The starting design was a 78-residue minibinder that laid five strands against a largely helical surface of a STAS/SEC14 domain-containing protein from Flavobacteriaceae.

Target sequence: MNPKKSYSPKFDFKFDKSTGILFKYYYGKISIETLITSWEENFNSDILKNDIKGFILDYTNASLEMDISEHLKIVQFYKSNLTIFGNYKIAVITNNPKDIVIPILVQSKDEGYASKPFSTIEGAIEWVLK

Starting design: QQQQQQQQQQRVEERDDDGRSRTITVTITYEYTRDENGTLTRTATTTITIDDRIITVTLTRTDDGPVTLEYRDETRSQ

Folding the sequences together gives this model.
């Protein structure tokens, strides 16, 4: 017998054809492993065959369950995949003060990629499409 | 006027790909201010120090309004 929470997705994705943005929505407590898995699903699907203009990671309904040092794993992941991440901006949306630390640290090492946190969807869209 | 403040601080030494060490200090200060009209302002100021670089992110919400984000990056040269 399966508990109801085992069927709740930790993340889902929507490519918006009007903007060219791949929206990545996260839910609940998000570990580094869940974040990496969400990207690997994108790599293994047809969603990246669209005419992508940028990425938005929306943590509005989520919280990051990561130690400060784990930002280096995100940095390494982006730098290991610059054939994708070197061409597009990666905006992160959060309104939780504790959840802004990791995105800022990832931004601080943005050699080859561009990633930045925002508190609003409108600001994120504007920045990604510049 | 009523004011509450909380502070959280964490310090991490880390080593980057080049083997260079850097010290990261994270301070989050929460401030809750209620003025004479009952207006509540919630402010969270996150200060991230990476060696001599200081990044400050301020998240502010007044009552039920939208969260605003202010970013400042101060890199000192000696």
């Amino acid at each position: 017998m399966n508990p109801k929470k085992s069927y709740s997705p930790k993340f889902d994705f929507k490519f918006d054809k009007s903007t060219g943005i791949l929206f990545k929505y996260y839910y609940g407590k998000i570990s580094i492993e869940t974040l990496i898995t969400s990207w690997e699903e994108n790599f293994n699907s047809d969603i990246l065959k669209n005419d992508i203009k940028g990425f938005i990671l929306d943590y509005t309904n989520a919280s990051l369950e990561m130690d400060i040092s784990e930002h280096l794993k995100i940095v390494q992941f982006y730098k290991s995949n610059l054939t994708i991440f070197g061409n597009y901006k990666i905006a992160v949306i959060t309104n939780n003060p504790k959840d802004i630390v990791i995105p800022i640290l990832v931004q601080s090492k943005d050699e080859g990629y561009a990633s930045k946190p925002f508190s609003t969807i409108e600001g994120a869209i504007e920045w990604v499409l510049k | 006027q009523q004011q509450q403040q909380q502070q959280q601080q964490q310090r991490v030494e880390e080593r980057d790909d080049d083997g260079r060490s850097r010290t990261i200090t994270v301070t989050i200060t929460y401030e809750y201010t209620r003025d004479e009209n009952g207006t509540l302002t919630r402010t969270a100021t996150t200060t991230i120090t990476i060696d001599d670089r200081i990044i400050t992110v301020t998240l502010t919400r007044t009552d039920d309004g939208p969260v605003t984000l202010e970013y400042r990056d101060e890199t000192r040269s000696q």

The binder's first strand lay along target I68, H71 and L72. Its middle strands set mostly nonpolar side chains against the target helix bearing P97, I100, V101, I104 and L105. At the far edge, binder V67 and L69 reached the region around target F118 and S119. All structures and effects on binding described here were computed, and none has been tested by experiment.

## Candidate 1: T75->I

With T75->I in the binder's fifth strand, predicted affinity was essentially unchanged. Neither threonine nor isoleucine made lasting contact with the target, so the added hydrophobic surface apparently had nothing to bury against. The swap was not kept.

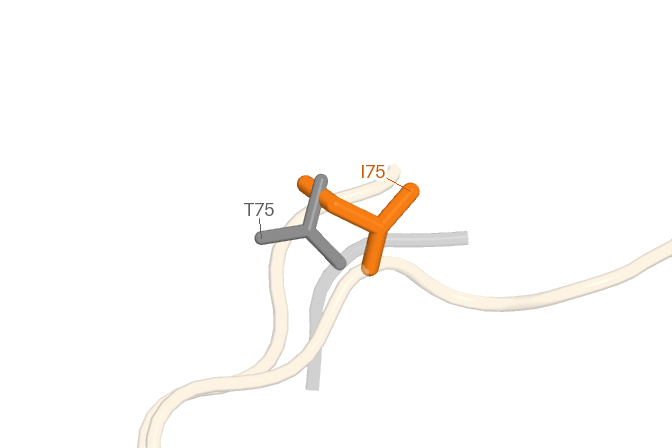
The T75->I swap, with no target residue near enough to draw; close-ups show old side chains in gray, new ones in orange and target residues in blue. Throughout, dashed lines are the polar contacts of just the one model drawn; the text goes by what most predictions agree on, which may be fewer bonds.

## Candidate 2: R22->S/T46->Y/T68->N

Predicted affinity fell sharply with R22->S/T46->Y/T68->N. In the starting design, R22 on strand 2 hydrogen-bonded to target H71 and lay against the like-charged K109. T46 on strand 3 rested on target I100, and T68 on strand 5 only grazed target S119.

The new binder could not be placed reliably, so its contacts are unknown. A bulky tyrosine may have crowded the helix where threonine had fitted, but this candidate could not separate the three swaps. All were dropped.

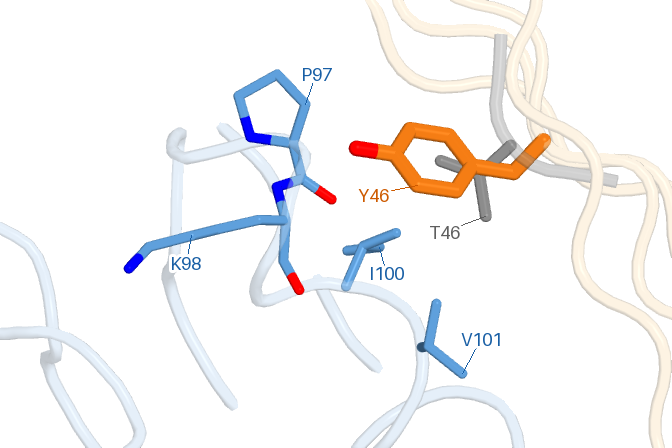
The T46->Y swap beside target P97, K98, I100 and V101.

## Candidate 3: R22->Q/I24->Y/Y30->W

Three swaps along strand 2, R22->Q/I24->Y/Y30->W, lowered predicted affinity. Q22 gave up arginine's hydrogen bond to target H71 and formed one to K109. Y24 kept isoleucine's contact with target L105, reached H71 and also hydrogen-bonded to K109. W30 lay against target K98, whereas tyrosine had covered P97.

Elsewhere, binder I48 gained target L105 while binder Y71 lost I104. The larger rings may have disturbed the fit along the helix, though no single swap could be blamed. The starting design stayed ahead.

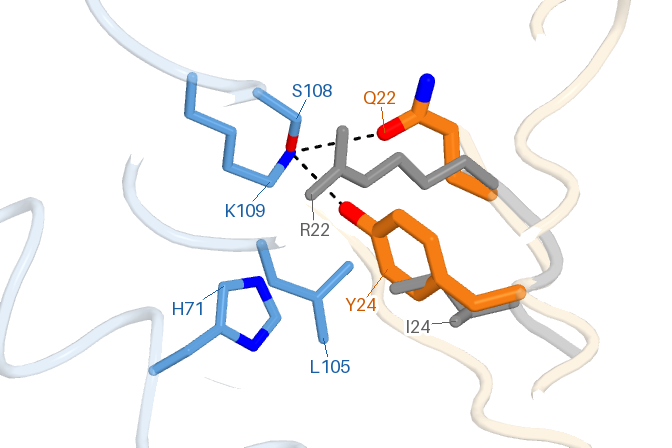
The I24->Y and R22->Q swaps with target H71, L105, S108 and K109.

## Candidate 4: P66->K

The modelled interface deteriorated with P66->K, in the loop before strand 5. Neither residue held a contact with the target, but neighboring binder V67 lost both its contact with target N95 and its backbone hydrogen bond to S119. Proline restricts the backbone, and it probably helped hold this loop in position. It was retained.

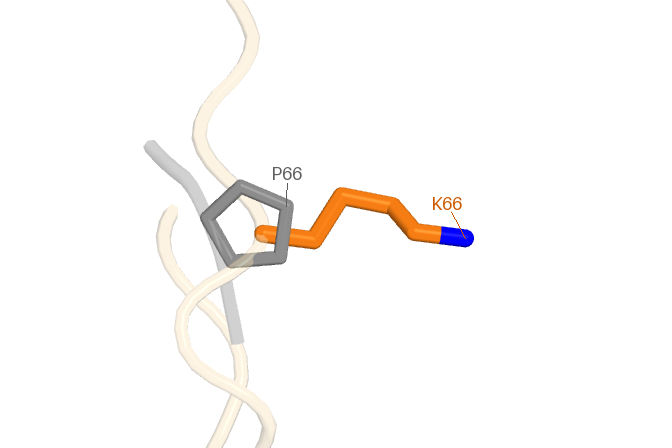
The P66->K swap, with no target residue within drawing distance.

## Candidate 5: I28->P

I28->P, on strand 2, made little difference to predicted affinity. Isoleucine had rested against target P97 and K98, and proline maintained neither contact. This suggested that those contacts contributed little, although they did not explain why a strand tolerated proline, which lacks a backbone hydrogen-bond donor. I28 stayed.

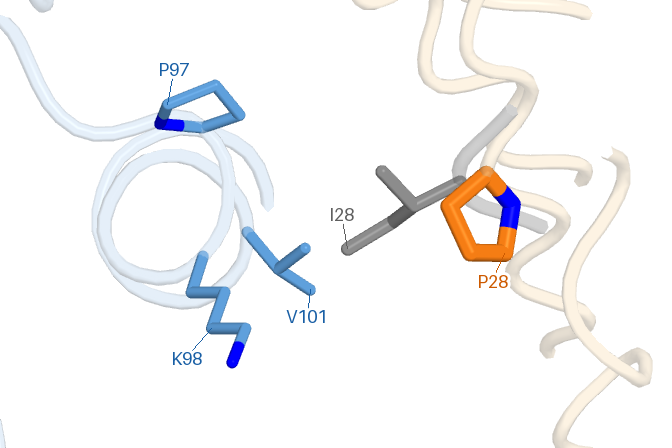
The I28->P swap near target P97, K98 and V101.

## Candidate 6: D17->S

Predicted affinity held level after D17->S, in the loop following strand 1. Aspartate had only brushed target Q76, and serine found no regular partner. The charge at this peripheral position seemed to matter little, and the swap was not adopted.

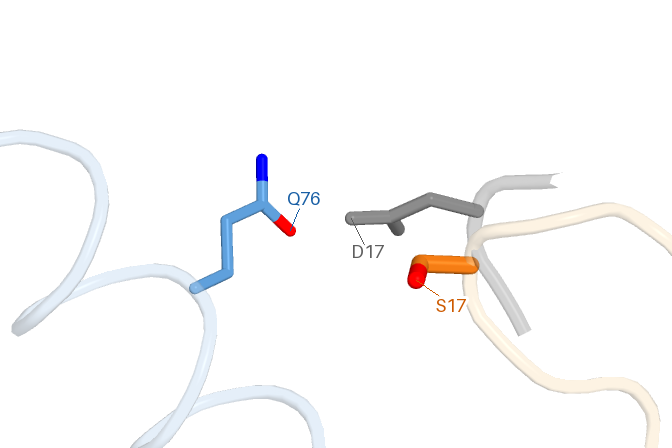
The D17->S swap and target Q76.

## Candidate 7: R15->A/D16->Q/I24->E

For R15->A/D16->Q/I24->E, predicted affinity was much lower. The two strand 1 positions were marginal: A15 skimmed target L72 as arginine had, and Q16 lost aspartate's faint contact with target K109. On strand 2, E24 traded isoleucine's nonpolar contact with target L105 for a salt bridge to K109.

Binder R22 also lost its hydrogen bond to target H71, and binder L69 left S119. An exposed salt bridge plausibly repaid little of the cost of uncovering a hydrophobic patch, but the swaps were not separated here. None was carried forward.

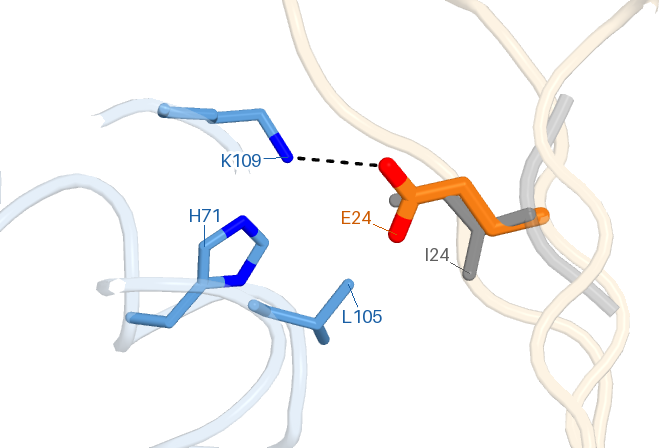
The I24->E swap among target H71, L105 and K109.

## Candidate 8: I24->A

A single swap on strand 2, I24->A, caused a large fall in predicted affinity. Alanine no longer reached target L105, and the disturbance spread: binder I50 also left L105, binder Y71 left I104, and binder R22 lost its hydrogen bond to H71. A new contact from binder I48 to L105 and a salt bridge from binder E14 to target K109 did not compensate.

Isoleucine appeared to fill a space that also supported the surrounding contacts. That reading fitted the tyrosine and glutamate candidates, although both carried other swaps. I24 was kept.

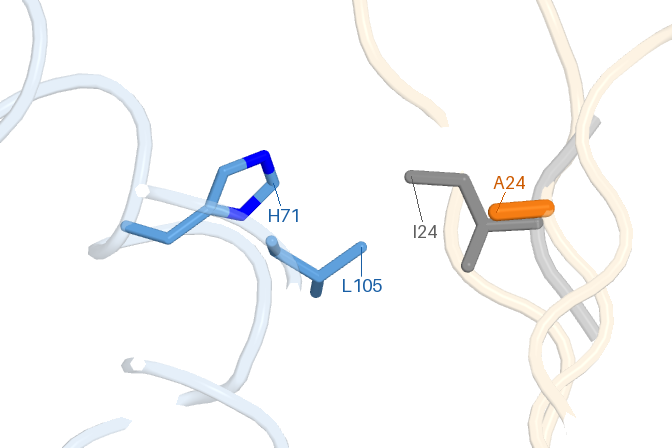
The I24->A swap facing target H71 and L105.

## Candidate 9: L69->H

Predicted affinity dropped when L69->H was made on strand 5. Histidine touched target F118 and S119, just as leucine had, but binder V67 lost its backbone hydrogen bond to S119. The flat, more polar ring probably fitted less well beside the phenylalanine and unsettled the adjacent loop. The same hydrogen bond had disappeared with P66->K. Leucine remained.

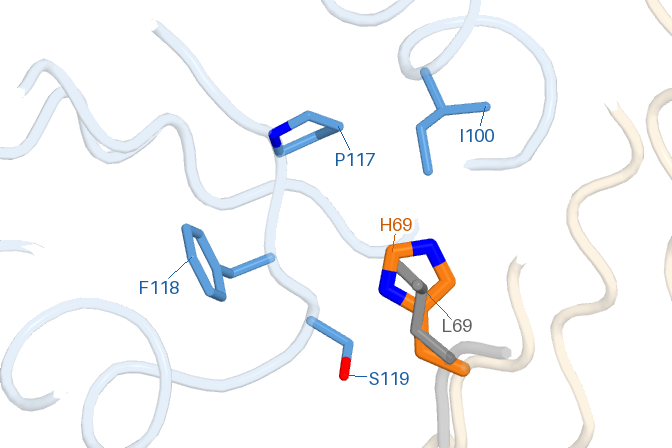
The L69->H swap with target I100, P117, F118 and S119.

## Candidate 10: E14->I

With E14->I on strand 1, the modelled interface improved. Glutamate had hydrogen-bonded to target H71 and leaned on L72. Isoleucine gave up the hydrogen bond and settled against target I68, S69 and L72.

A branched hydrocarbon likely suited the patch formed by I68 and L72 better than a carboxylate, which is costly to remove from water. This candidate became the best design so far and the base for the next swaps.

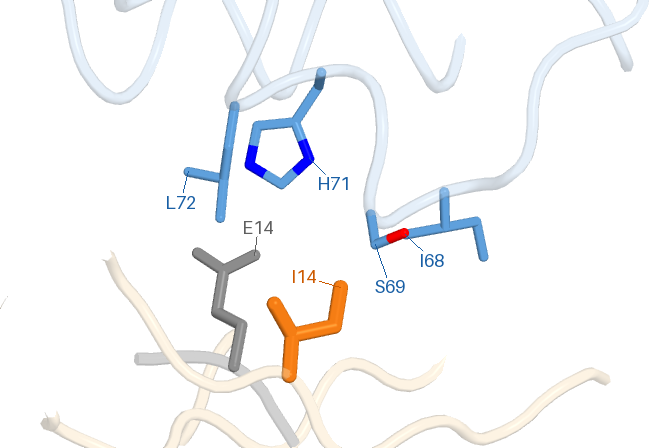
The E14->I swap against target I68, S69, H71 and L72.

## Candidate 11: L59->Q

L59->Q, on strand 4, left predicted affinity about where it was in the best design so far. Glutamine lay against target P97 as leucine had, presumably through the nonpolar part of its side chain. Binder I28 lost target P97 and binder V67 lost N95, at no evident cost. The swap was not taken forward.

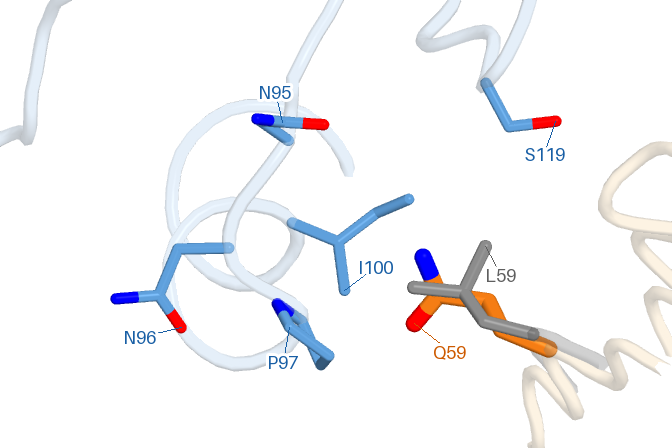
The L59->Q swap near target N95, N96, P97, I100 and S119.

## Candidate 12: V12->P/V57->L/L69->I

The combination V12->P/V57->L/L69->I gave lower predicted affinity than the best design so far. On strand 1, P12 lost valine's contact with target I68. On strand 4, the longer L57 reached target I100 as well as I104. On strand 5, isoleucine at 69 kept target S119 but lost F118.

Binder D16 gained target L72, and binder R22 gained K109 and a hydrogen bond to S108. Meanwhile binder Y30 left target P97 and binder R53 lost its hold on S108. Uncovering I68 and F118, or putting proline into a strand, could each have contributed. The set was discarded.

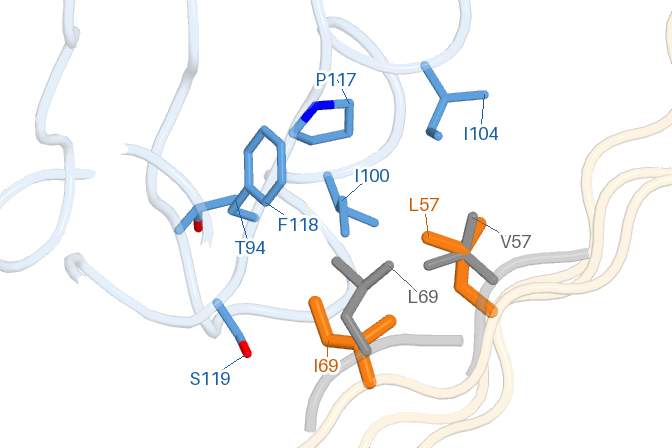
The L69->I and V57->L swaps with target T94, I100, I104, P117, F118 and S119.

## Candidate 13: D17->G/I28->L/Y71->H

Predicted affinity declined with D17->G/I28->L/Y71->H. G17 lost the loop's slight contact with target Q76, and L28 on strand 2 kept target K98 but not P97. On strand 5, binder Y71 had lain against target I104 and Q107, which the smaller histidine scarcely reached.

Earlier swaps at 17 and 28 had been tolerated, making position 71 a reasonable suspect. Glycine's flexibility or leucine's different shape could also have mattered. None of the three was kept.

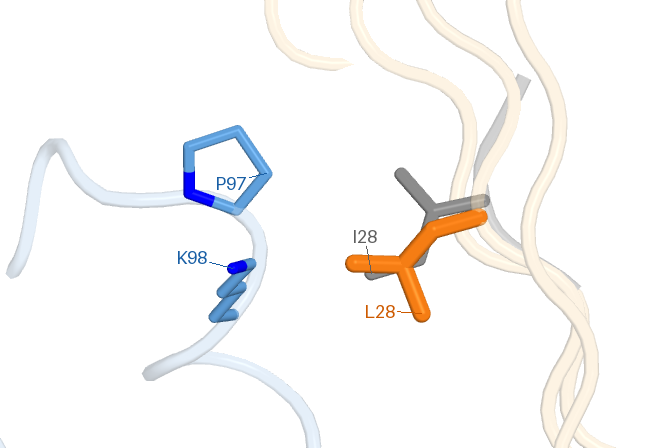
The I28->L swap beside target P97 and K98.

## Candidate 14: R22->S

Made alone on strand 2 of the best design so far, R22->S produced no clear change in predicted affinity. Serine made no persistent contact, removing both the hydrogen bond to target H71 and the positive charge near K109. The loss and the relief may have cancelled.

This pointed toward T46->Y or T68->N as the cause of the fall in candidate 2, although that design had lacked I14. Arginine stayed.

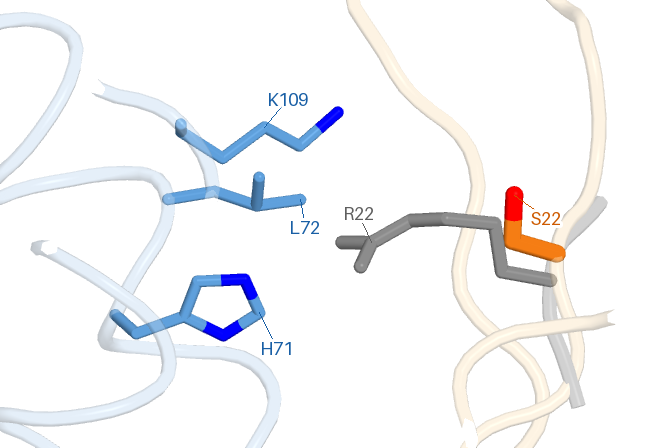
The R22->S swap with target H71, L72 and K109.

## Candidate 15: E13->Q/R53->K/Y71->Q

Predicted affinity rose with E13->Q/R53->K/Y71->Q. Position 13 on strand 1 had no sustained target contact before or after. On strand 4, K53 preserved arginine's hydrogen bond to the backbone of target S108, with less contact besides. On strand 5, Q71 still lay against target I104 and now hydrogen-bonded to Q107, which tyrosine had simply touched. Binder L69 lost target S119.

Glutamine's flexible chain and terminal amide seemed well matched to this boundary between nonpolar and polar surface, where histidine had hardly made contact. Its contribution was not isolated, however. All three swaps joined I14 in the best design so far.

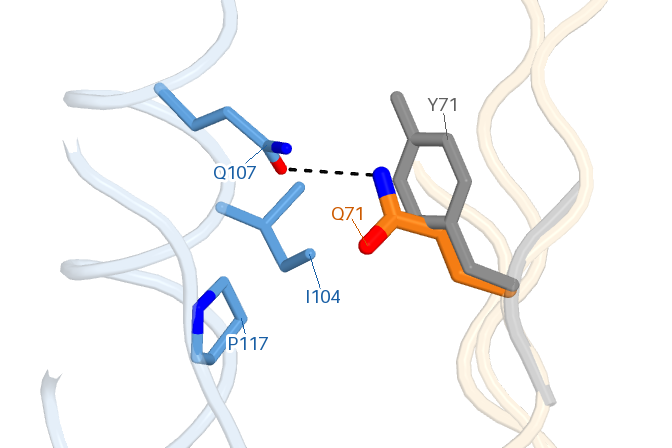
The Y71->Q swap with target I104, Q107 and P117.

## Candidate 16: I28->V/A44->R/L69->E

After I28->V/A44->R/L69->E, the modelled interface deteriorated greatly. The binder shifted on the target. V28 on strand 2 lost target P97 and K98. On strand 3, alanine at 44 had sat against target P97, whereas arginine formed a salt bridge with D110 and a hydrogen bond to the S108 backbone. On strand 5, E69 abandoned leucine's partners, target I100 and F118, for a salt bridge with K109.

Binder Q10 also left target I68, and binder I14 left S69 and L72. The two charged side chains were probably ill suited to their original nonpolar sites, though their separate effects were unknown. The candidate was set aside.

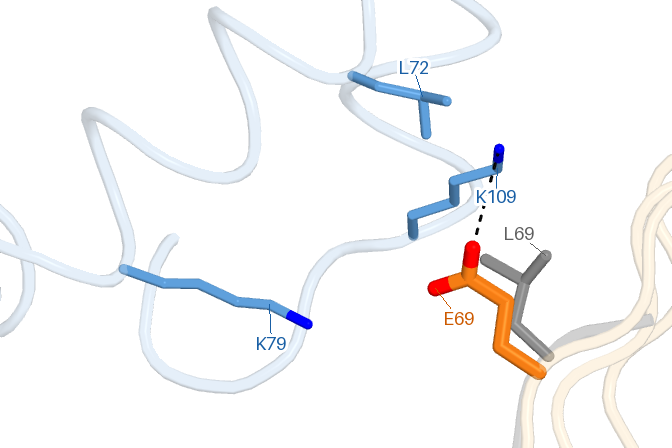
The L69->E swap with target L72, K79 and K109, the old binder overlaid on the new pose.

## The resulting design

The best design overall was candidate 15, which carried E13->Q/E14->I/R53->K/Y71->Q. Its predicted affinity was far higher than that of the starting design, and its interface was modelled with confidence. That model also showed a salt bridge between binder D16 and target K109.

Final design: QQQQQQQQQQRVQIRDDDGRSRTITVTITYEYTRDENGTLTRTATTTITIDDKIITVTLTRTDDGPVTLEQRDETRSQ

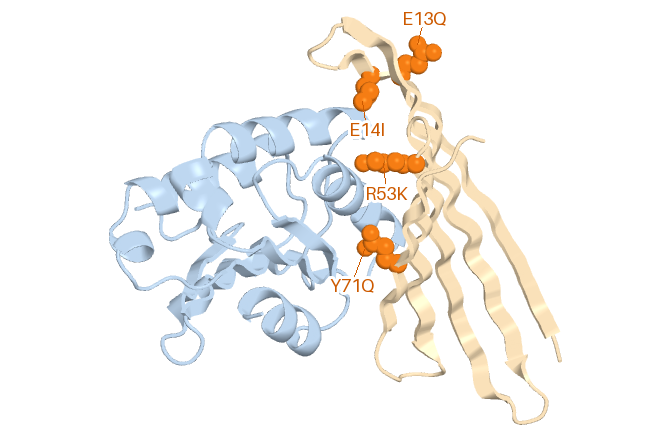
The whole final complex, with the target in pale blue, the binder in pale orange and side chains that differ from the start as orange spheres.

## What the target wants from a binder

The predictions favored broad nonpolar coverage of the target helix from P97 to L105, supplied by binder I24, V26, T46, I48, I50, I55 and V57. The clearest requirement was a substantial aliphatic side chain at 24, facing target L105. On the flanks, they favored isoleucine at 14 against target L72 and leucine at 69 against target I100 and F118. Proline at 66 appeared to support the backbone hydrogen bond from binder V67 to target S119.

Polar groups were favored at the rim, with Q71 meeting target Q107 and K53 meeting the S108 backbone, although these swaps were only assessed together with E13->Q. Binder positions 17, 22, 28, 59 and 75 each tolerated a single swap without gain.

The predictions argued against shrinking residue 24 or placing histidine at 69. Less directly, because these came in combinations, they disfavored large rings at 24 or 46 and charges at 24, 44 or 69. Every candidate that exchanged a central nonpolar contact for a salt bridge to target K109 had much lower predicted affinity.